The target was a BrnT family toxin from Phenylobacterium sp.: MSEQETSYFEWDEGKAELNLRKHGISFDDAAYALLGLALTQESSGYEETRFTSICIAEGRLIVVVWTPRDGAIRIISARAARTNERKQYDQAIGRSASARHIGLAKGRPTIG

The starting binder was a nanobody, numbered sequentially rather than by an antibody scheme: QVQLVESGGGVVQPGRSLRLSCAASGSNFRIVDMGWYRQAPGKQRELVASIRSSDGSTNYADSVKGRFTISRDNSKNTMYLQMNSLKPEDTAVYYCYALVLDPFGVGVVQLRPYWGQGTQVTVSS

This is the structural model for those sequences.
Amino acid sequence: MSEQETSYFEWDEGKAELNLRKHGISFDDAAYALLGLALTQESSGYEETRFTSICIAEGRLIVVVWTPRDGAIRIISARAARTNERKQYDQAIGRSASARHIGLAKGRPTIG
Amino acid sequence: QVQLVESGGGVVQPGRSLRLSCAASGSNFRIVDMGWYRQAPGKQRELVASIRSSDGSTNYADSVKGRFTISRDNSKNTMYLQMNSLKPEDTAVYYCYALVLDPFGVGVVQLRPYWGQGTQVTVSS
């Protein structure tokens, strides 16, 4: 894992340990998932802007809550996607792939 | 895809000021964070200042607080760094950066960092 690929991510180590215990998902894996194709929504109504991303970690769908902070991306939580969230992701990816077949470049997940 | 172009670097005497600019251009992109890093010879690249797109909140390295000011012009997709009271220790290549949500489809994005090519700032007698 290259330092440049993950140098923009930060998190609270205590929360990362708790999240791994509760959900079986490391924040390292969540960071890599965020670099791939993600169905991402901005959360409104918070004092701090947060994003919720449905993305793929090790072949399964997860939901990552994150916020941009001080030149970095702060990971707040990561959990397994629920049934409705998996359906939303599949539908969004399906629509996006169809649009790209009509004349756009192929979609490719990128871990950069 | 996003291109970042810096300008405004140069050679100045201690105590003087410079204003750096970073213009962002490209198609269908959403910037979530922007800022400036610098790298002096033989040193690691360090964050100088950042500005969050959602609320405009700023952060500065301790070494530049009170002397440097970051700002954005929303109408031009351009970010500025006003550098006052420059010191020889500020000598470095200054890079603008942006953290961007690149669109793939409706609501489907890839998070990507983008960097400019750098602009030299030299503070010497």
């Amino acid at each position: 894992m290259s330092e440049q690929e993950t140098s923009y991510f930060e998190w609270d180590e205590g929360k990362a340990e708790l999240n791994l215990r509760k959900h079986g998902i490391s924040f390292d894996d969540a960071a890599y998932a965020l670099l791939g194709l993600a169905l991402t929504q901005e959360s409104s109504g918070y004092e701090e802007t947060r994003f919720t991303s449905i993305c793929i970690a090790e072949g399964r769908l997860i939901v990552v809550v994150w916020t941009p902070r001080d030149g970095a991306i702060r990971i707040i939580s990561a959990r397994a996607a629920r049934t409705n969230e998996r359906k939303q992701y599949d539908q969004a990816i399906g629509r996006s792939a169809s649009a790209r077949h009509i004349g756009l470049a192929k979609g490719r997940p990128t871990i950069g | 895809q996003v291109q970042l172009v810096e300008s405004g670097g140069g050679v100045v005497q201690p105590g003087r000021s410079l204003r750096l600019s970073c213009a962002a251009s490209g198609s269908n992109f959403r910037i979530v964070d922007m800022g400036w890093y610098r790298q002096a010879p033989g040193k690691q690249r360090e964050l100088v200042a950042s500005i969050r797109s959602s609320d405009g909140s700023t952060n500065y390295a301790d070494s530049v607080k009170g002397r440097f000011t970051i700002s954005r012009d929303n109408s031009k997709n351009t970010m500025y760094l006003q550098m006052n009271s420059l010191k020889p220790e500020d000598t470095a290549v200054y890079y603008c950066y942006a953290l961007v949500l690149d669109p793939f489809g409706v609501g489907v994005v890839q998070l990507r960092p983008y960097w400019g090519q750098g602009t030299q700032v030299t503070v010497s007698s």

All structures and outcomes here were computed, and none was confirmed by experiment.

When the binder took arginine in place of Ser50 and lysine in place of Phe104, its complex with the target was predicted to form far less readily. Ser50 had rested against target Asp70, and Phe104 against target Leu37, Ser96 and Arg100. The mutant could not be placed reliably on the target. Crowding at position 50 or a positive charge near target Arg100 could have been responsible. The starting design remained the baseline, the best design so far and the one edited next.

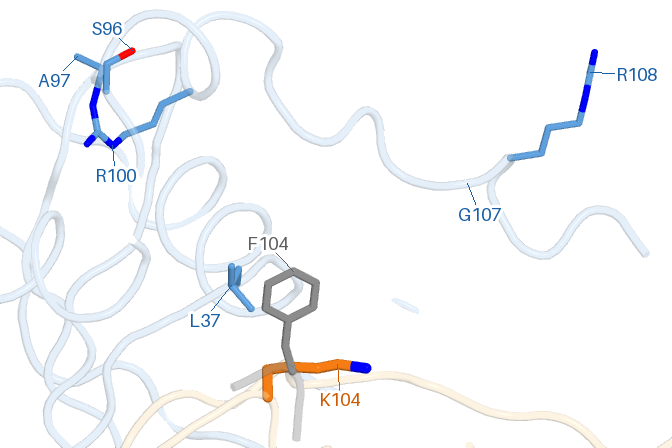
Lysine in place of Phe104 near target Leu37, Ser96 and Arg100, with the old side chain gray, the new one orange and target residues blue. Dashes in these pictures mark polar contacts in a single prediction; the text goes by what most predictions agree on, which may be fewer bonds.

With tyrosine in place of Asp33 and aspartate in place of Pro113, predicted binding deteriorated relative to the baseline. Asp33 had hydrogen-bonded to the backbone of target Gly71, and Pro113 had lain against target Tyr8. No trustworthy pose emerged to show whether the added bulk or the relocated charge mattered more, and both edits were dropped.

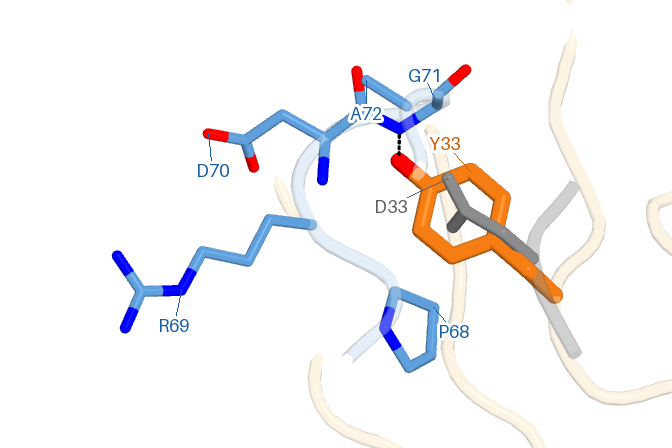
Tyrosine in place of Asp33, beside the target stretch from Pro68 to Ala72.

Threonine in place of Gly107 had an unfavorable effect on modelled binding and was not kept. The glycine had shared a backbone hydrogen bond with target Thr40. The mutant's placement was uncertain, but a branched side chain may have resisted a backbone shape that glycine adopted easily.

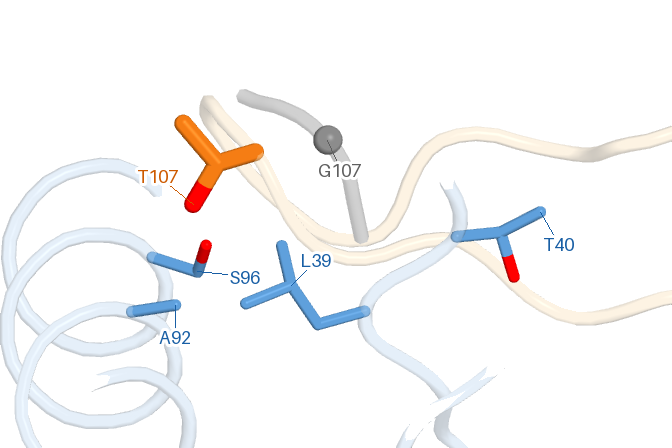
Threonine in place of Gly107, near target Leu39, Thr40, Ala92 and Ser96.

In this binder, leucine in place of Ser50 greatly reduced predicted binding and was discarded. The small serine had fitted against target Asp70, whereas the mutant found no dependable pose. Together with the earlier arginine mutant, this suggested little room for a large side chain here.

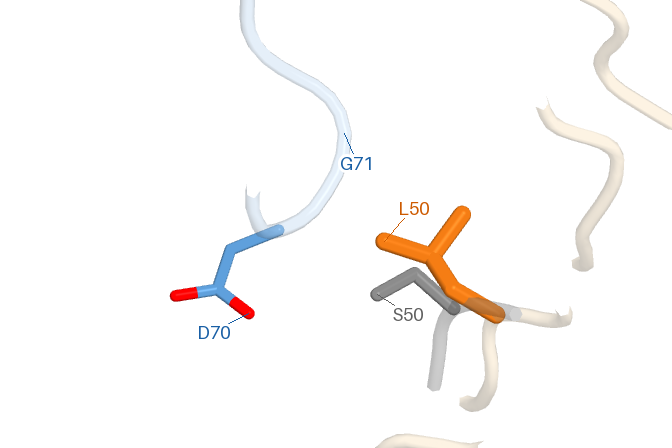
Leucine in place of Ser50, beside target Asp70 and Gly71.

The binder bearing glutamate in place of Asp33 and threonine in place of Val109 far outperformed the baseline in the predictions. Longer than aspartate by one carbon, Glu33 kept the hydrogen bond to the backbone of target Gly71, added one to that of Asp70 and touched Pro68, although it approached Asp70's negative charge. Binder Tyr37, Ser50 and Asn59 also gained hydrogen bonds to target Asp70. Thr109 preserved valine's backbone pairing with target Ala38 but lost the contact with Thr40, and binder Leu101 and Gly107 also gave up contacts. The richer polar network plausibly outweighed these losses, though neither edit was tested alone. Both entered the new baseline.

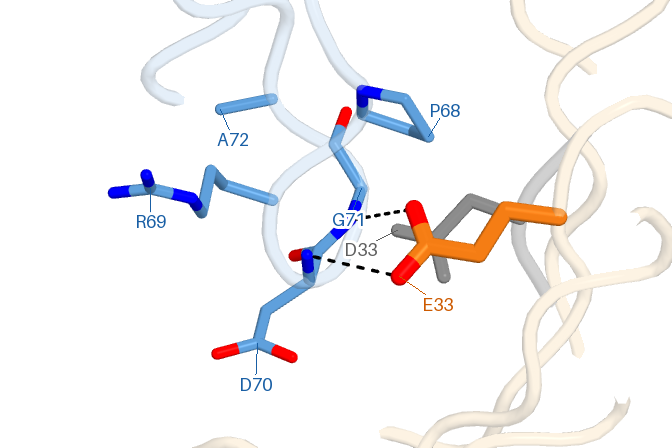
Glutamate in place of Asp33, with target Pro68, Asp70 and Gly71.

With arginine in place of Asn59 and leucine in place of Arg112, the binder was modelled as much less sticky toward the target. Asn59 had hydrogen-bonded to target Asp70, and Arg112 to the backbone of target Leu35. A leucine side chain could offer no such bond, but without a reliable pose the cause stayed open. Neither edit was retained.

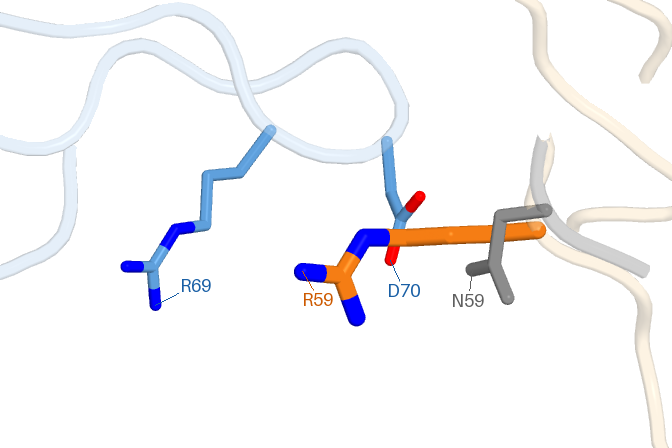
Arginine in place of Asn59, near target Arg69 and Asp70.

When the binder took glutamate in place of Gly105, the complex was expected to form far less readily, so glycine stayed. It had only grazed target Ser96, and glutamate merely brushed target Ala92 and Arg95, while binder Leu99 lost touch with target Pro68. These small changes did not explain so large a decline; the loop may have needed glycine's flexibility.

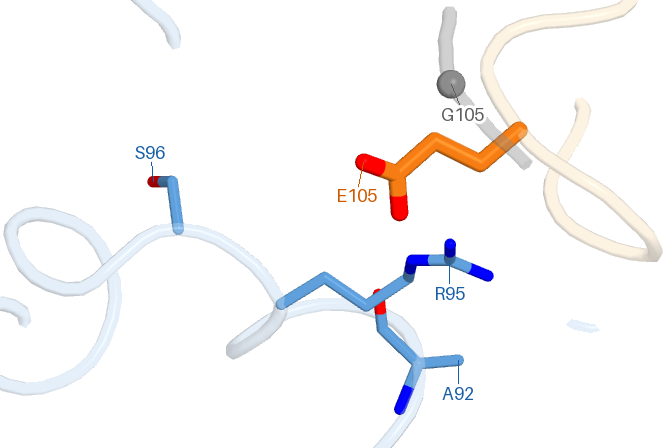
Glutamate in place of Gly105, with target Ala92, Arg95 and Ser96.

For tyrosine in place of Leu111, computed binding deteriorated sharply, and the baseline stood. Leucine had nestled against target Trp66 and Ile73. The mutant had no well-defined pose, perhaps because this hydrophobic patch could not accommodate a larger ring with a polar hydroxyl.

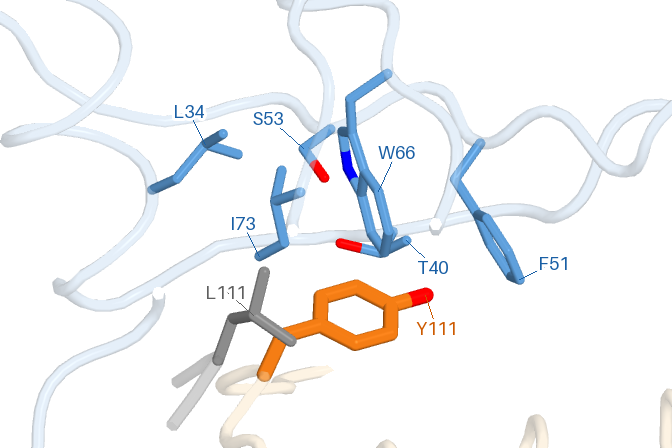
Tyrosine in place of Leu111, among target Leu34, Phe51, Trp66 and Ile73.

Phenylalanine in place of Leu99 had a strongly favorable effect on predicted binding. Leucine had touched target Pro68, Gly71 and Ile73; the ring gave up Pro68, kept the others and reached Tyr8 and Ala72. Binder Leu101 also regained target Trp66, and binder Glu33 eased away from the like charge of target Asp70. The broad aromatic face probably filled this largely nonpolar site more fully, and Phe99 joined the baseline.

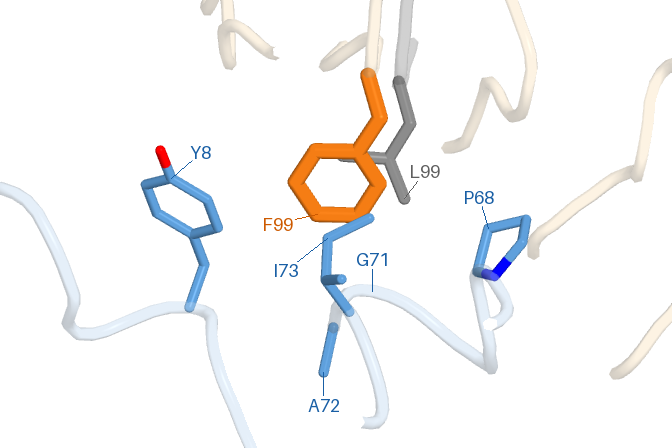
Phenylalanine in place of Leu99, with target Tyr8, Pro68, Gly71, Ala72 and Ile73.

In this binder, leucine in place of Phe104 reduced modelled binding and was set aside. It retained the contact with target Leu37 and the backbone hydrogen bond to target Arg100, but no longer lay against Ser96 or Arg100. The smaller side chain apparently covered too little of this surface.

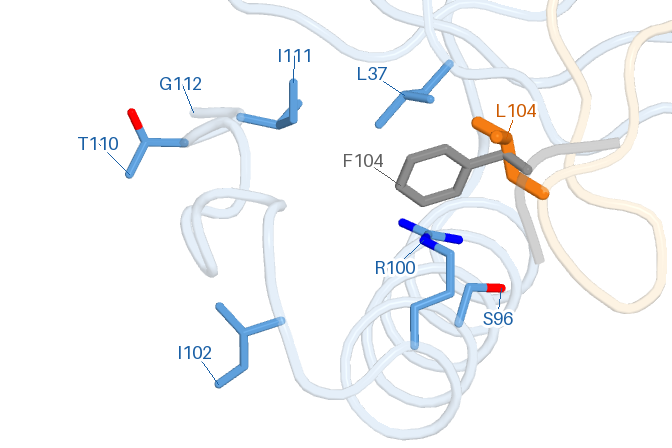
Leucine in place of Phe104, near target Leu37, Ser96 and Arg100.

The mutant bearing phenylalanine in place of Leu111 was predicted to underperform the baseline. Leucine had by then contacted target Phe9, Leu34, Trp66 and Ile73. The ring picked up target Tyr8 but lost Leu34 and Trp66. Since tyrosine had also fared poorly, shape seemed to matter beyond hydrophobicity, and leucine remained.

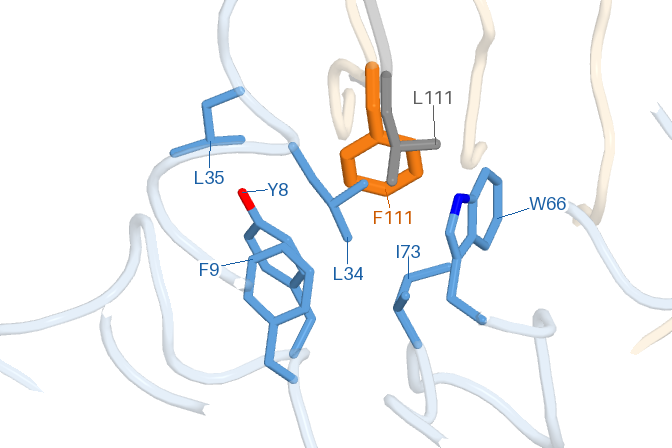
Phenylalanine in place of Leu111, among target Tyr8, Phe9, Leu34, Trp66 and Ile73.

Isoleucine in place of Pro103, proline in place of Val106 and leucine in place of Pro113 rendered the binder stickier toward the target in the predictions. Position 103 made no consistent contact before or after, position 106 moved from skimming target Ser96 to skimming Leu39, and Leu113 met target Tyr8 as proline had. Elsewhere, binder Arg30 and Leu101 gained contact with target Phe51, and binder Gly107 recovered its backbone bond to target Thr40, while binder Phe104 and Val108 lost some packing. Redistributing the prolines may have reseated the long CDR3 loop. No single edit could be credited, and all three passed into the baseline.

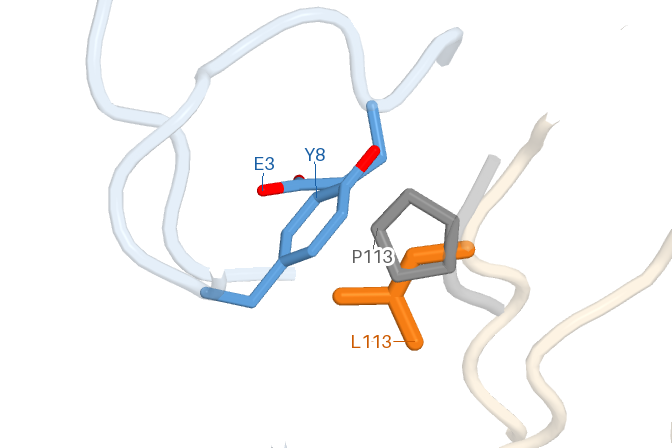
Leucine in place of Pro113, beside target Glu3 and Tyr8.

When the binder took tyrosine in place of Arg30, lysine in place of Tyr97 and methionine in place of Leu111, the complex was predicted to form less readily. Tyr30 still touched target Phe51 but lacked arginine's salt bridge to Glu42. Lys97 kept the hydrogen bond to the backbone of target Gly71 without the ring's packing, and Met111 reproduced leucine's contacts. The lost salt bridge was a plausible cause, but the whole pose also shifted. None of these edits was kept.

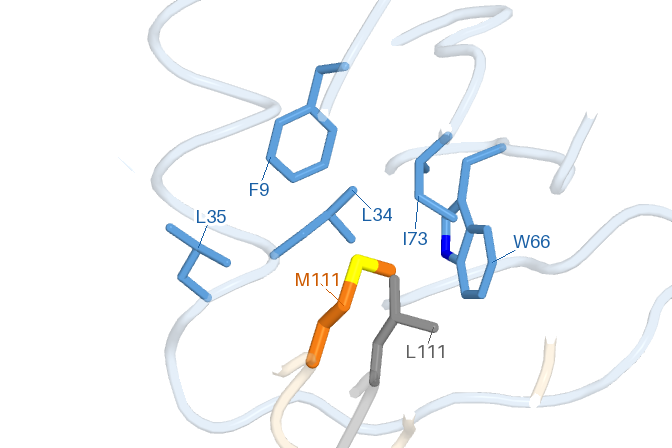
Methionine in place of Leu111, among target Phe9, Leu34, Trp66 and Ile73.

With isoleucine in place of Pro106, computed binding persisted essentially unchanged. Either residue made only glancing contact with target Leu39, which probably explained the tolerance, and small gains elsewhere in the loop brought no clear benefit. The baseline kept proline.

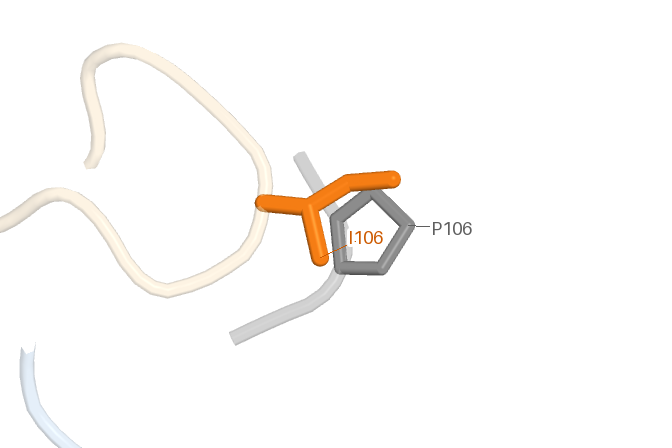
Isoleucine in place of Pro106, with no target residue near enough to be drawn.

Tyrosine in place of Arg52 together with phenylalanine in place of Leu101 was strongly unfavorable for predicted binding. Tyr52 rested on target Pro68 but lost arginine's hydrogen bond to its backbone. Phe101 added target Thr40 to leucine's contacts with Phe51 and Trp66. Meanwhile binder Arg30 left target Phe51, and binder Glu33 lost its hold on target Pro68 and the Asp70 backbone. Extra packing seemingly failed to repay the lost hydrogen bonds, and both edits were dropped.

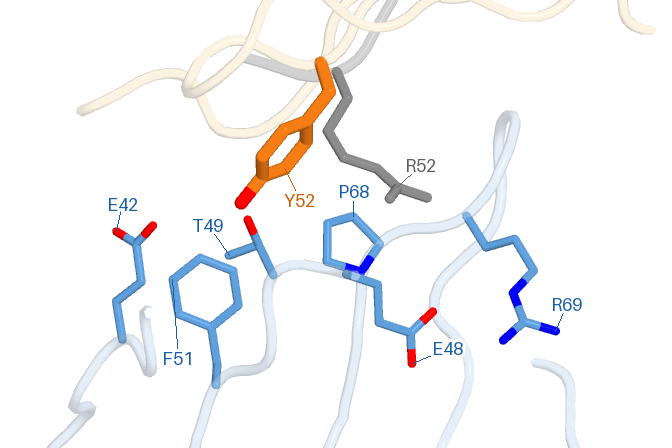
Tyrosine in place of Arg52, near target Thr49, Phe51, Pro68 and Arg69.

In this binder, threonine in place of Arg30, phenylalanine in place of Leu101 and valine in place of Leu111 greatly reduced modelled binding. Thr30 engaged neither target Glu42 nor Phe51. Val111 kept only target Ile73, losing Phe9, Leu34 and Trp66. Phe101 again added target Thr40, and the binder shifted on the target. The shortened side chains offered a likely explanation, though Phe101 could have contributed. The baseline was unchanged.

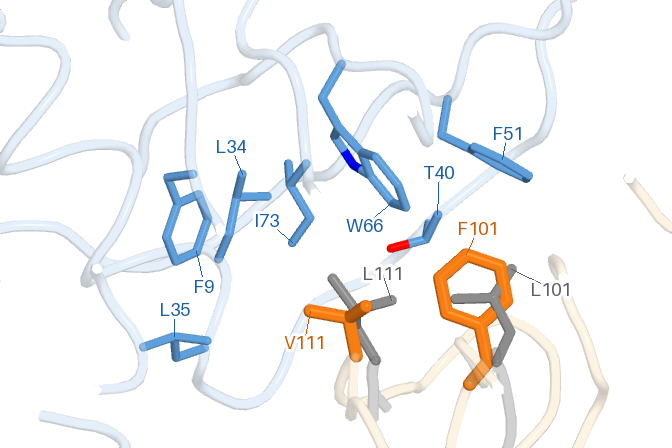
Valine in place of Leu111 and phenylalanine in place of Leu101, with target Phe9, Thr40, Phe51, Trp66 and Ile73.

The best design overall, predicted to bind far better than the start, carried Glu33, Phe99, Ile103, Pro106, Thr109 and Leu113: QVQLVESGGGVVQPGRSLRLSCAASGSNFRIVEMGWYRQAPGKQRELVASIRSSDGSTNYADSVKGRFTISRDNSKNTMYLQMNSLKPEDTAVYYCYAFVLDIFGPGVTQLRLYWGQGTQVTVSS

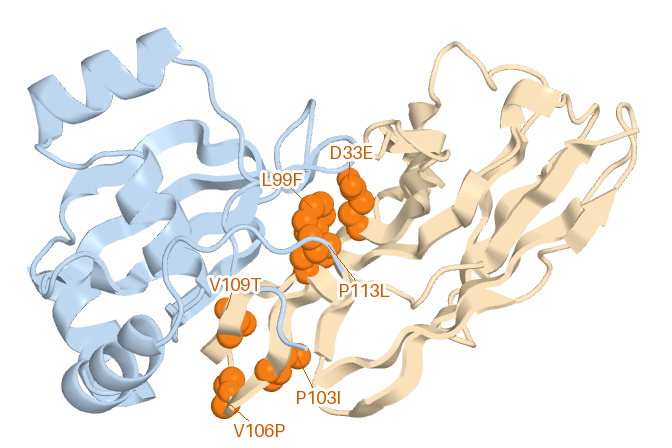
The final complex, with the target pale blue, the binder pale orange and the side chains that differed from the start as orange spheres.

Against this target, the predictions favored hydrophobic side chains matched in shape to their sites. Phenylalanine at binder position 99, against target Tyr8, Ala72 and Ile73, gave the only gain traced to a single edit. Phenylalanine also beat leucine at 104, yet leucine beat both aromatic replacements at 111, against target Phe9, Leu34, Trp66 and Ile73. Leucines at 101 and 113 covered target Phe51 and Tyr8, respectively.

Around target Pro68 to Gly71, the predictions favored side chains that hydrogen-bonded to the backbone: binder Glu33, Tyr37, Arg52 and Tyr97. Binder Arg30 supplied a positive partner for target Glu42. These preferences rested on modelled contacts and combined edits, so they were less certain. Binder Gly107, Thr109 and Leu111 also paired backbone to backbone with target Thr40, Ala38 and Leu34.

The changes to avoid, by these predictions, were bulk at binder position 50, glutamate or threonine in place of Gly105 and Gly107 respectively, a ring at 111, and probably any exchange of a salt bridge or backbone-directed hydrogen bond for packing alone.